The target is a putative addiction module antidote protein from Pseudomonadota.

Target sequence: MVKISELKRFDMADHLDSEEAIADYLSMILEEDDPEAFIQALGTVARARSMKEIAEKTGLNRESLYKALSGDSSPRYETIAKVVGALGLKIAIVPQTVH

Starting design, an 87-residue minibinder: MKSPEEIFEEFFSGALLSEEFLEELENLSEEQFKELALLFIEFFKEEGYGMDEALFYIFLRLTFSPGPEIGKKFGKKFFRIFKKEWK

Predicted complex (target, then binder):
């Protein structure tokens, strides 16, 4: 059995600034056609980066962000777009026939 | 080839994962891949991770090495199994 203290850990913090990796992750979740899962994934990414930073960039109240991104609510698209933008990303619509 | 437990240990070895790591994953039967996923689930639950956090970790790890296409391909499989088996 491998103990975590004996591993050379992959440190997520070293890779949280990779907008491309974050975009790939969120896009993968979106392909599953599960809006609640996407909101939860968006929240996980935002919390890993810094909810304080995301709140400052979006102008949204930090507590409102925690609630909106919990997966138990249906946030407005405007909120989703602002959070995605604060992560350095944008949402694009593409035809289903090409990827 | 390698067992699910050997692949699990390789994932955490700290070494860069090669294209051979992809082949090892692809050679697993569906039952063996589920066994591998259960090892990850048990590990991350024991470390206090939520399901979404564990999946994000695995995705980032595979995207860093061996590469982004591997992260996307197996991230989907892990997501589906994690969602089903995490309880």
């Amino acid at each position: 059995m491998v103990k975590i203290s004996e591993l050379k850990r992959f440190d997520m913090a070293d890779h949280l600034d990779s907008e491309e990796a974050i975009a790939d992750y969120l896009s993968m979740i979106l392909e599953e056609d599960d809006p609640e899962a996407f909101i939860q994934a968006l929240g996980t990414v935002a919390r890993a980066r810094s909810m304080k930073e995301i709140a400052e960039k979006t102008g949204l109240n930090r507590e409102s962000l925690y609630k909106a991104l919990s997966g138990d609510s249906s946030p407005r698209y405007e909120t989703i777009a602002k959070v995605v933008g604060a992560l350095g990303l944008k949402i694009a619509i593409v035809p289903q026939t090409v990827h | 080839m390698k067992s699910p437990e050997e692949i699990f240990e390789e994932f955490f070895s700290g070494a860069l994962l090669s294209e051979e790591f992809l082949e090892e994953l692809e050679n697993l039967s569906e039952e063996q891949f589920k066994e591998l996923a259960l090892l990850f689930i048990e590990f991350f639950k024991e470390e206090g991770y939520g399901m979404d956090e564990a999946l994000f970790y695995i995705f980032l790890r595979l995207t860093f090495s061996p590469g982004p296409e591997i992260g996307k391909k197996f991230g989907k499989k892990f997501f589906r199994i994690f969602k089903k088996e995490w309880k």

The site is largely helical. The target presents nonpolar side chains such as M12, Y25, M28, I29 and V45, the acidic D24, E31, E32 and D34, and a loop containing K8, R9 and F10. The starting binder meets it mainly through helices 4 and 5. All structures and effects of sequence changes described here are computed, not measured. Edits always refer to the binder, and the parent sequence is the best design at the time of each trial.

## Trial 1

F12E/F59M/L60F in the binder weakens predicted binding. In the parent sequence, F12 rests against target L7, F59 against target D24, Y25 and M28, and L60 against target F10 and M12. The variant cannot be placed reliably, so its contacts are unknown. Two rings are removed and a leucine is enlarged, and any of these changes could disturb the fit.

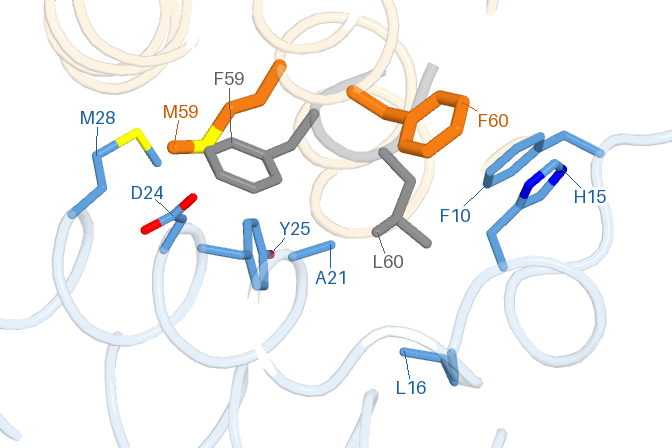
F59M/L60F near target F10, M12's neighbour H15, D24, Y25 and M28, with old side chains gray, new ones orange and target residues blue. Here and below, any dashes link polar atoms that lie close in one sampled model; the text counts only contacts that most of the models share.

## Trial 2

As a result of Y49F/F59L, much of the predicted affinity is lost. Binder loop residue Y49 has no persistent target contact, whereas F59 has three partners. No dependable pose emerges. Leucine is nonpolar but may lack the flat face needed to cover target Y25 and M28.

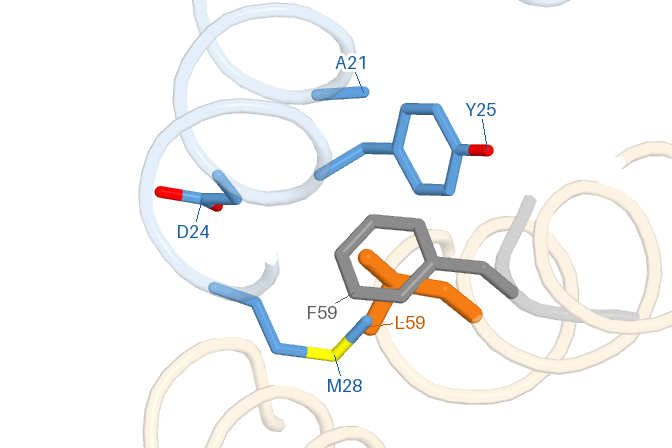
F59L beside target A21, D24, Y25 and M28.

## Trial 3

Binding is modelled for F56Y/K76D, which hurts it severely and leaves the pose uncertain. Binder F56 sits among target M12, L16, Y25, T44 and V45, mostly nonpolar surroundings for an added hydroxyl. Binder K76 lies against target M28 and forms a salt bridge with E31, which aspartate would be expected to repel. Either edit could be responsible.

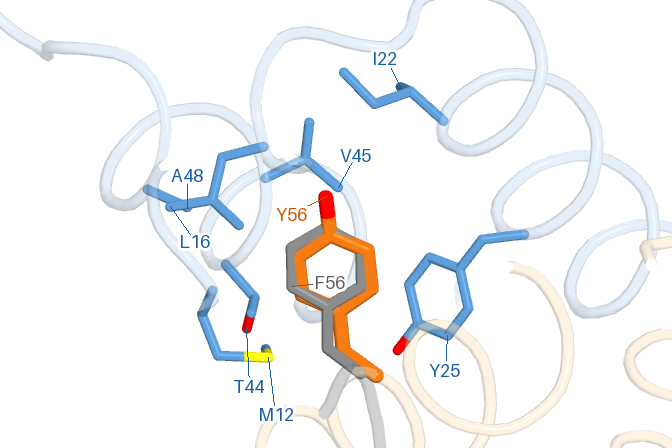
F56Y among target M12, L16, Y25, T44 and V45.

## Trial 4

With F59L/K72E in place, predicted binding is far weaker than for the parent sequence, and no reliable complex results. The ring at binder position 59 is again removed, while the lysine that pairs with target D24 becomes an acid. Both residues touch D24 in the parent sequence, so packing and charge pairing may suffer at the same spot.

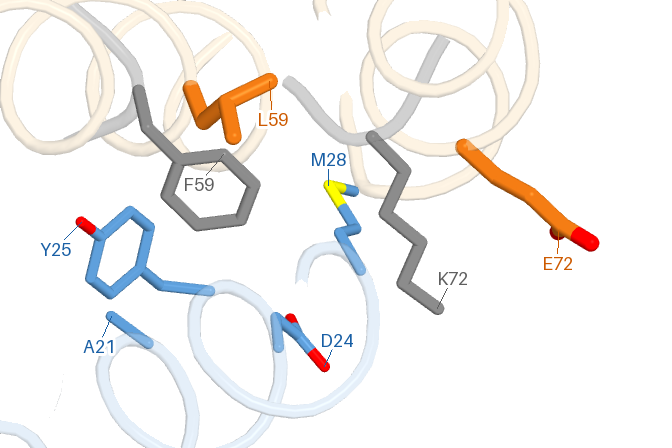
F59L/K72E beside target D24, Y25 and M28.

## Trial 5

Should E53M/F59I be adopted, the target is expected to be held much more weakly. Binder E53 only grazes target T44, making F59 the likelier cause, although the variant's contacts cannot be established. Isoleucine branches close to the backbone and may cover target Y25 and M28 poorly.

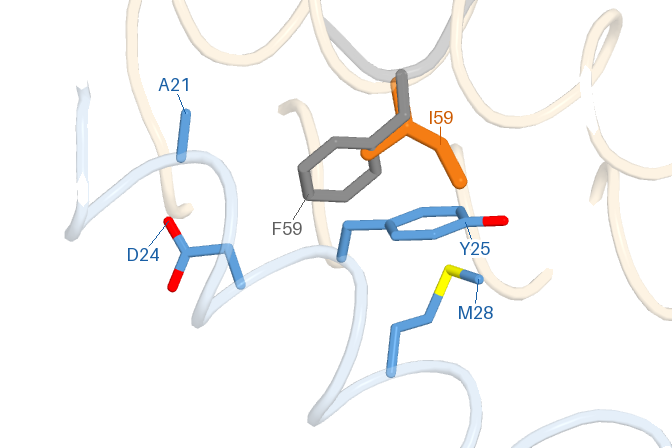
F59I beside target A21, D24, Y25 and M28.

## Trial 6

F12H/G14E/F59M greatly weakens predicted binding and gives no trustworthy pose. Binder F12, which touches target L7, becomes more polar, and G14, a loop residue without lasting target contacts, loses glycine's flexibility. Methionine at 59 may be an inadequate substitute for a rigid ring, but this edit is not isolated.

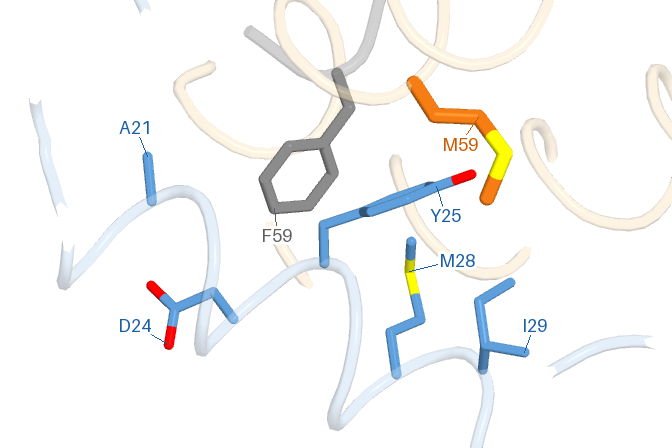
F59M beside target D24, Y25, M28 and I29.

## Trial 7

As a result of A15E/F56L, predicted affinity is gained. Binder loop position 15, previously without a stable contact, now brushes target R9 and brings a negative charge toward that basic loop. L56 keeps target M12, Y25 and V45 but gives up L16 and T44. The smaller side chain may seat more easily, or the glutamate may supply the gain. Both edits enter the parent sequence.

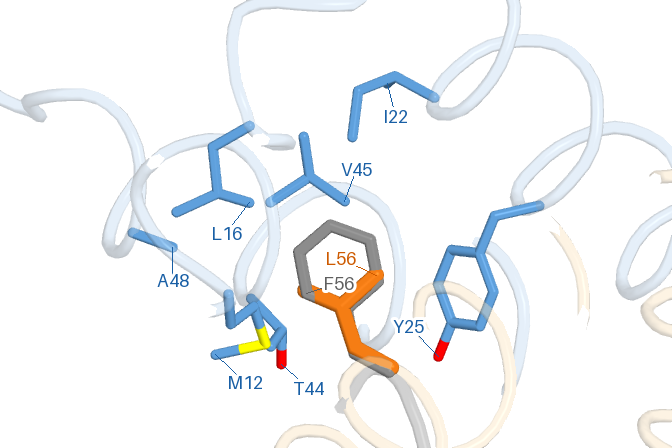
F56L among target M12, L16, Y25, T44 and V45.

## Trial 8

Binding is modelled for E46Y/F59N/K76N, which hurts it badly and leaves no credible pose. Binder E46 has no regular target partner. Asparagine at 59 offers a small polar group where a ring met target Y25 and M28, and at 76 it lacks the charge and reach that suit target E31. Both losses plausibly contribute.

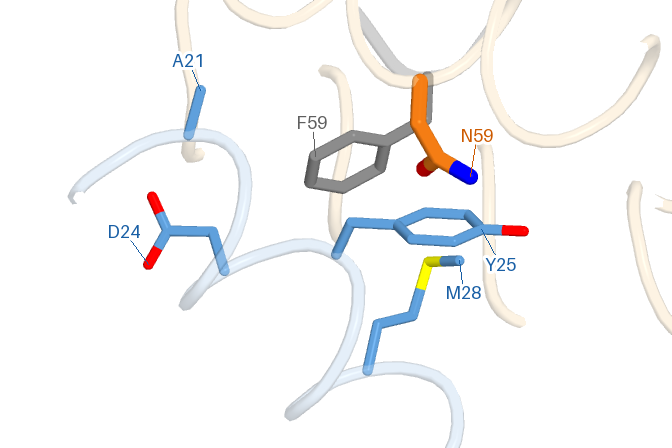
F59N, laid onto the earlier design's pose, beside target D24, Y25 and M28.

## Trial 9

With E47A/R61W in place, predicted binding is weaker than for the parent sequence. A47 loses the glutamate's contact with target I4, while W61 lies against target F10 as arginine did. The binder shifts, gaining contacts from T63 to target A21 and from F79 to target Y25 and M28, but losing those from F43, D52 and F79 to target M1, Q40 and I29, respectively. The bulky indole may drive this rearrangement.

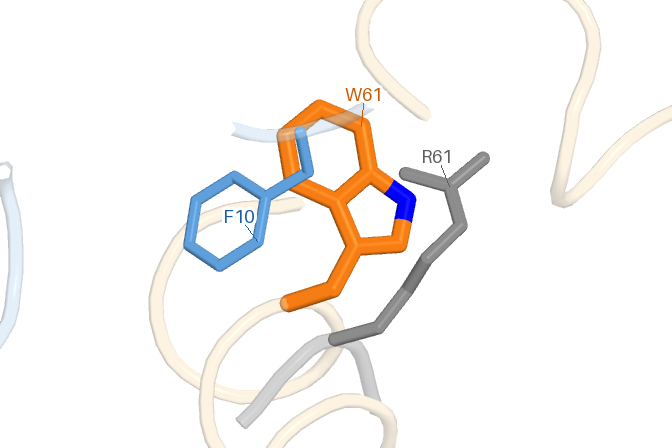
R61W beside target F10.

## Trial 10

Should F43Y/D52Y be adopted, the target is expected to be held much more tightly. Binder Y52 retains a backbone hydrogen bond to target Y25 and the contacts with Q40 and T44, and adds A37 and A41. A ring plausibly covers these small nonpolar residues better than aspartate can. Y43 gives up target M1 and I4, so position 52 is the likelier source of the gain.

Elsewhere, binder K72 regains its salt bridge with target D24, while K76 and F79 stop packing against target E31 and A37, respectively. Both edits are carried forward.

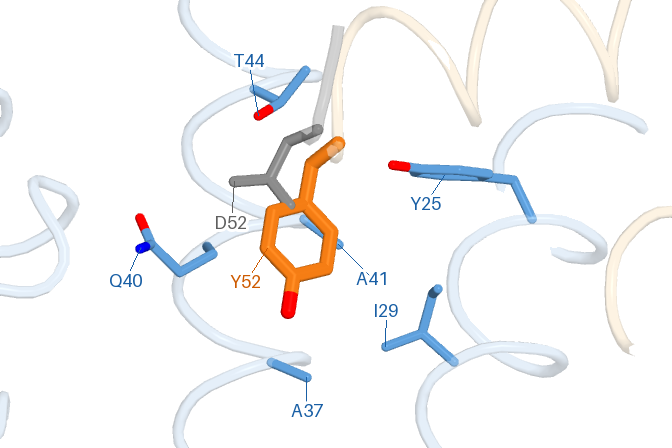
D52Y beside target Y25, A37, Q40, A41 and T44.

## Trial 11

E30D/R61K leaves predicted binding essentially as it is. Binder position 30 makes no sustained target contact with either acid, and K61 preserves the contact with target F10, consistent with the long, basic character it shares with arginine. The salt bridge from binder K72 to target D24 disappears without evident cost. The parent sequence is retained.

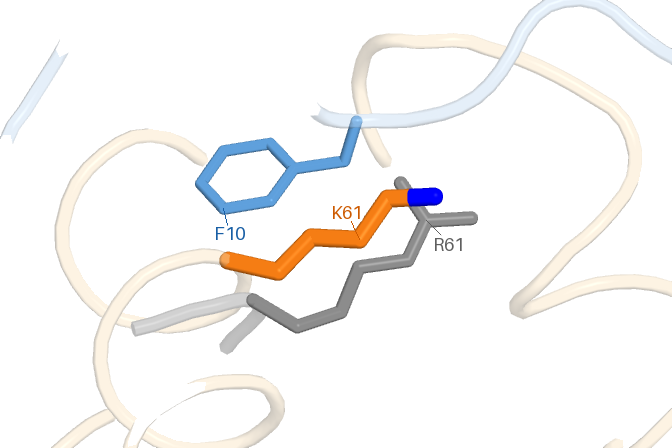
R61K beside target F10.

## Trial 12

As a result of F12L/Y52D/K72H, predicted affinity falls sharply. Binder D52 keeps only target T44, losing A37, Q40, A41 and the hydrogen bond to Y25. H72 merely skims target D24, and L12 loses faint contacts with target I4 and R9. Binder K76 also leaves target M28, while F79 trades target I29 and E32 for M28. The result supports a ring at 52, though the other edits may share responsibility.

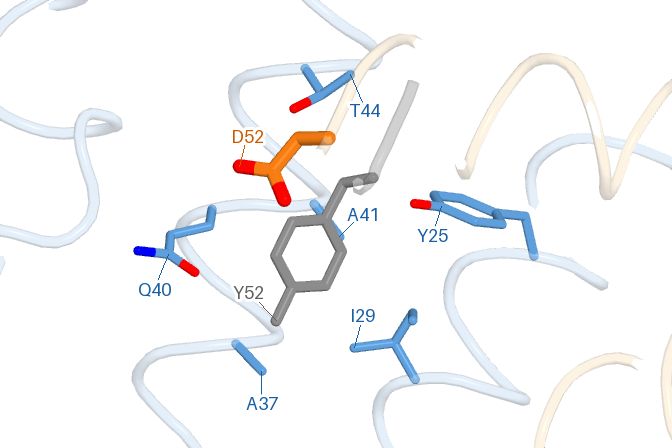
Y52D beside target Y25, A37, Q40, A41 and T44.

## Trial 13

Binding is modelled for S13A/E26M/R61K, which helps it. Binder positions 13 and 26, in helices 1 and 2, have no consistent target contact before or after, and K61 keeps target F10. The contacts do not explain the gain. Since R61K brought no benefit alongside E30D, an indirect effect of the other two edits on the binder's helices is possible. All three enter the parent sequence.

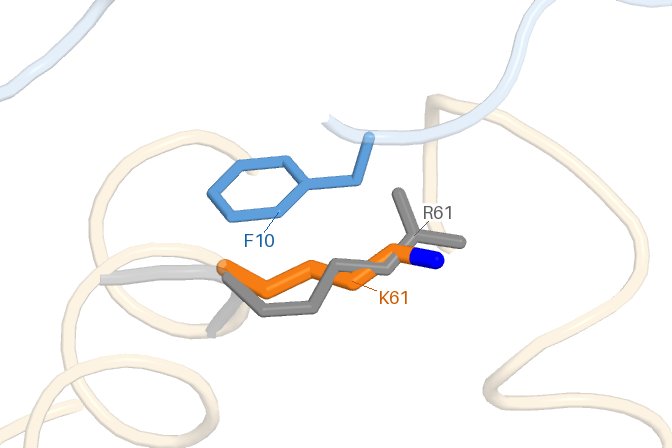
R61K next to target F10.

## Trial 14

With L56W/L60F/P68R in place, predicted binding is far weaker than for the parent sequence. W56 exchanges target M12 for I22, and F60 exchanges it for target H15 and A21. R68 forms a salt bridge with target D24, which proline scarcely reached. The binder moves, and although Y57 gains target L7, E15 loses its backbone hydrogen bond and packing with target K8, and Y52 loses target T44. The two larger rings probably crowd the surface around target M12.

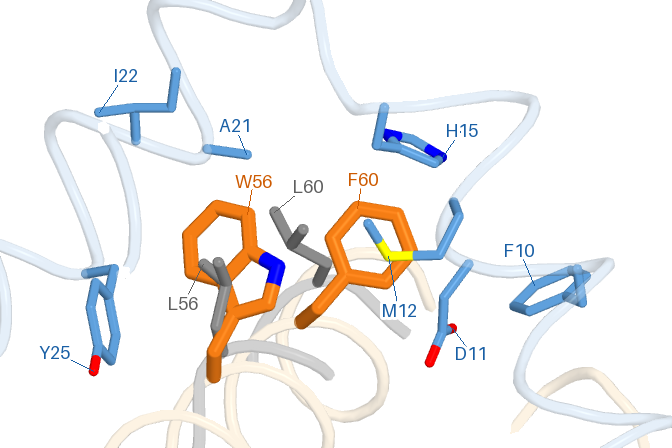
L56W/L60F among target F10, M12, H15, A21, I22 and Y25.

## Trial 15

Should Y57H/F79M be adopted, the target is expected to be held more weakly. Binder H57 keeps target F10 but loses M12, perhaps because its ring is smaller and more polar. M79 retains target I29 and E32 and adds M28, while binder Y52 loses target T44. Reduced coverage of M12 is a plausible cause, though the ring at 79 may also matter.

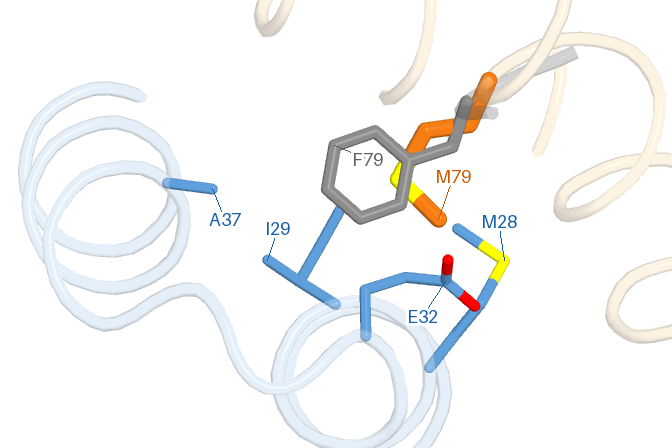
F79M beside target M28, I29 and E32.

## Trial 16

K72H/F79A weakens predicted binding. Binder H72 abandons target D24, instead touching M28 and hydrogen bonding to E31, and binder K76 gains packing against that same glutamate. A79 is too short to keep target I29 and E32. Because the D24 salt bridge vanished harmlessly in trial 11, the lost packing at 79 is the likelier explanation.

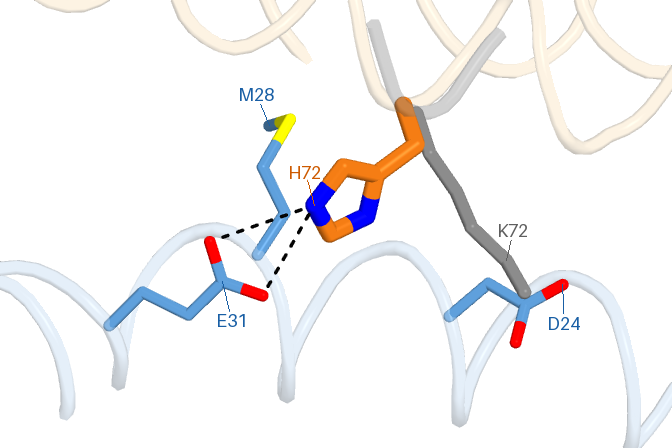
K72H beside target D24, M28 and E31.

## Trial 17

As a result of Y52F/L56K/L60K, a large part of the predicted affinity is lost. Binder F52 keeps the tyrosine's partners, by now including target I29, except for T44. Both lysines form salt bridges with target D17, but both leave M12, and K60 also leaves target F10.

The pose changes: binder Y43 and E53 gain target L7 and T44, respectively, while E15 releases target K8 and F64 releases target H15. The new charge pairs apparently cannot compensate for the displaced nonpolar packing.

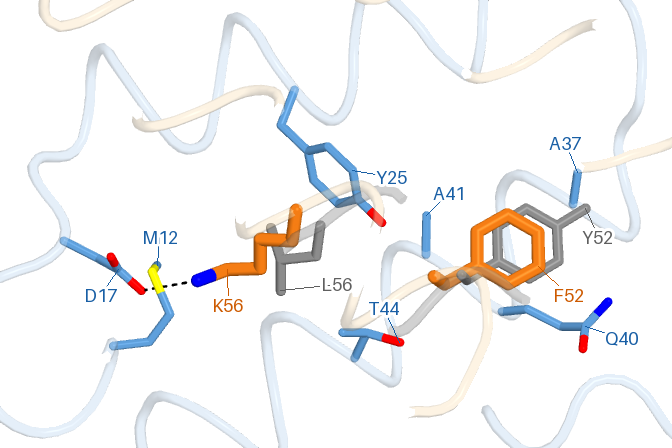
Y52F/L56K among target M12, D17, Y25, A37, Q40, A41 and T44.

## Final design

The best design is that of trial 13, carrying S13A/A15E/E26M/F43Y/D52Y/F56L/R61K. Its predicted binding is far stronger than that of the starting design, and its interface is modelled with confidence.

Final sequence: MKSPEEIFEEFFAGELLSEEFLEELMNLSEEQFKELALLFIEYFKEEGYGMYEALLYIFLKLTFSPGPEIGKKFGKKFFRIFKKEWK

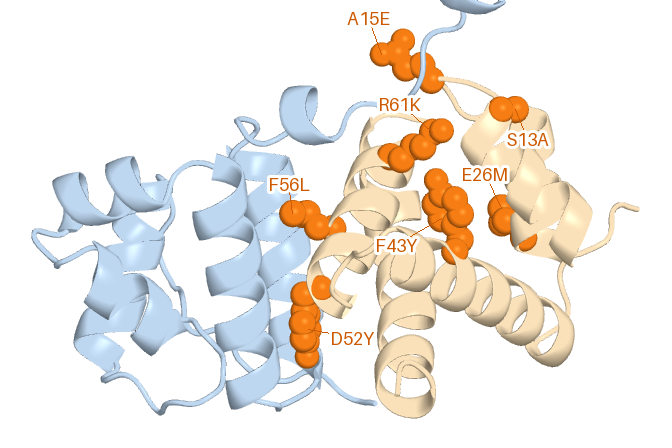
The whole final complex, with the target pale blue, the binder pale orange and side chains that differ from the start as orange spheres.

The predictions favor a largely nonpolar face on binder helix 4. Position 52 suits a tyrosine spanning target I29, A37, Q40, A41 and T44. Position 59 suits phenylalanine against target D24, Y25 and M28, as every variant replacing it fares worse, though always with other edits present. Leucines at 56 and 60, with Y57, cover target M12 and its surroundings, including F10, Y25 and V45. Lysine or arginine at 61 serves against target F10, and binder F64 meets target H15.

Around this core, the predictions favor complementary charges. Binder E15 forms a salt bridge and a backbone hydrogen bond with target K8. On helix 5, binder K72, K76, R80 and K83 pair with target D24, E31, E32 and D34, respectively, while a large nonpolar residue at 79 covers target I29.

Although combined edits limit individual attribution, the predictions argue against acids facing the target's acidic residues, smaller side chains at binder positions 52, 57, 59 and 79, and bulky rings or lysines at 56 and 60. New salt bridges do not appear to repay the loss of packing on target M12.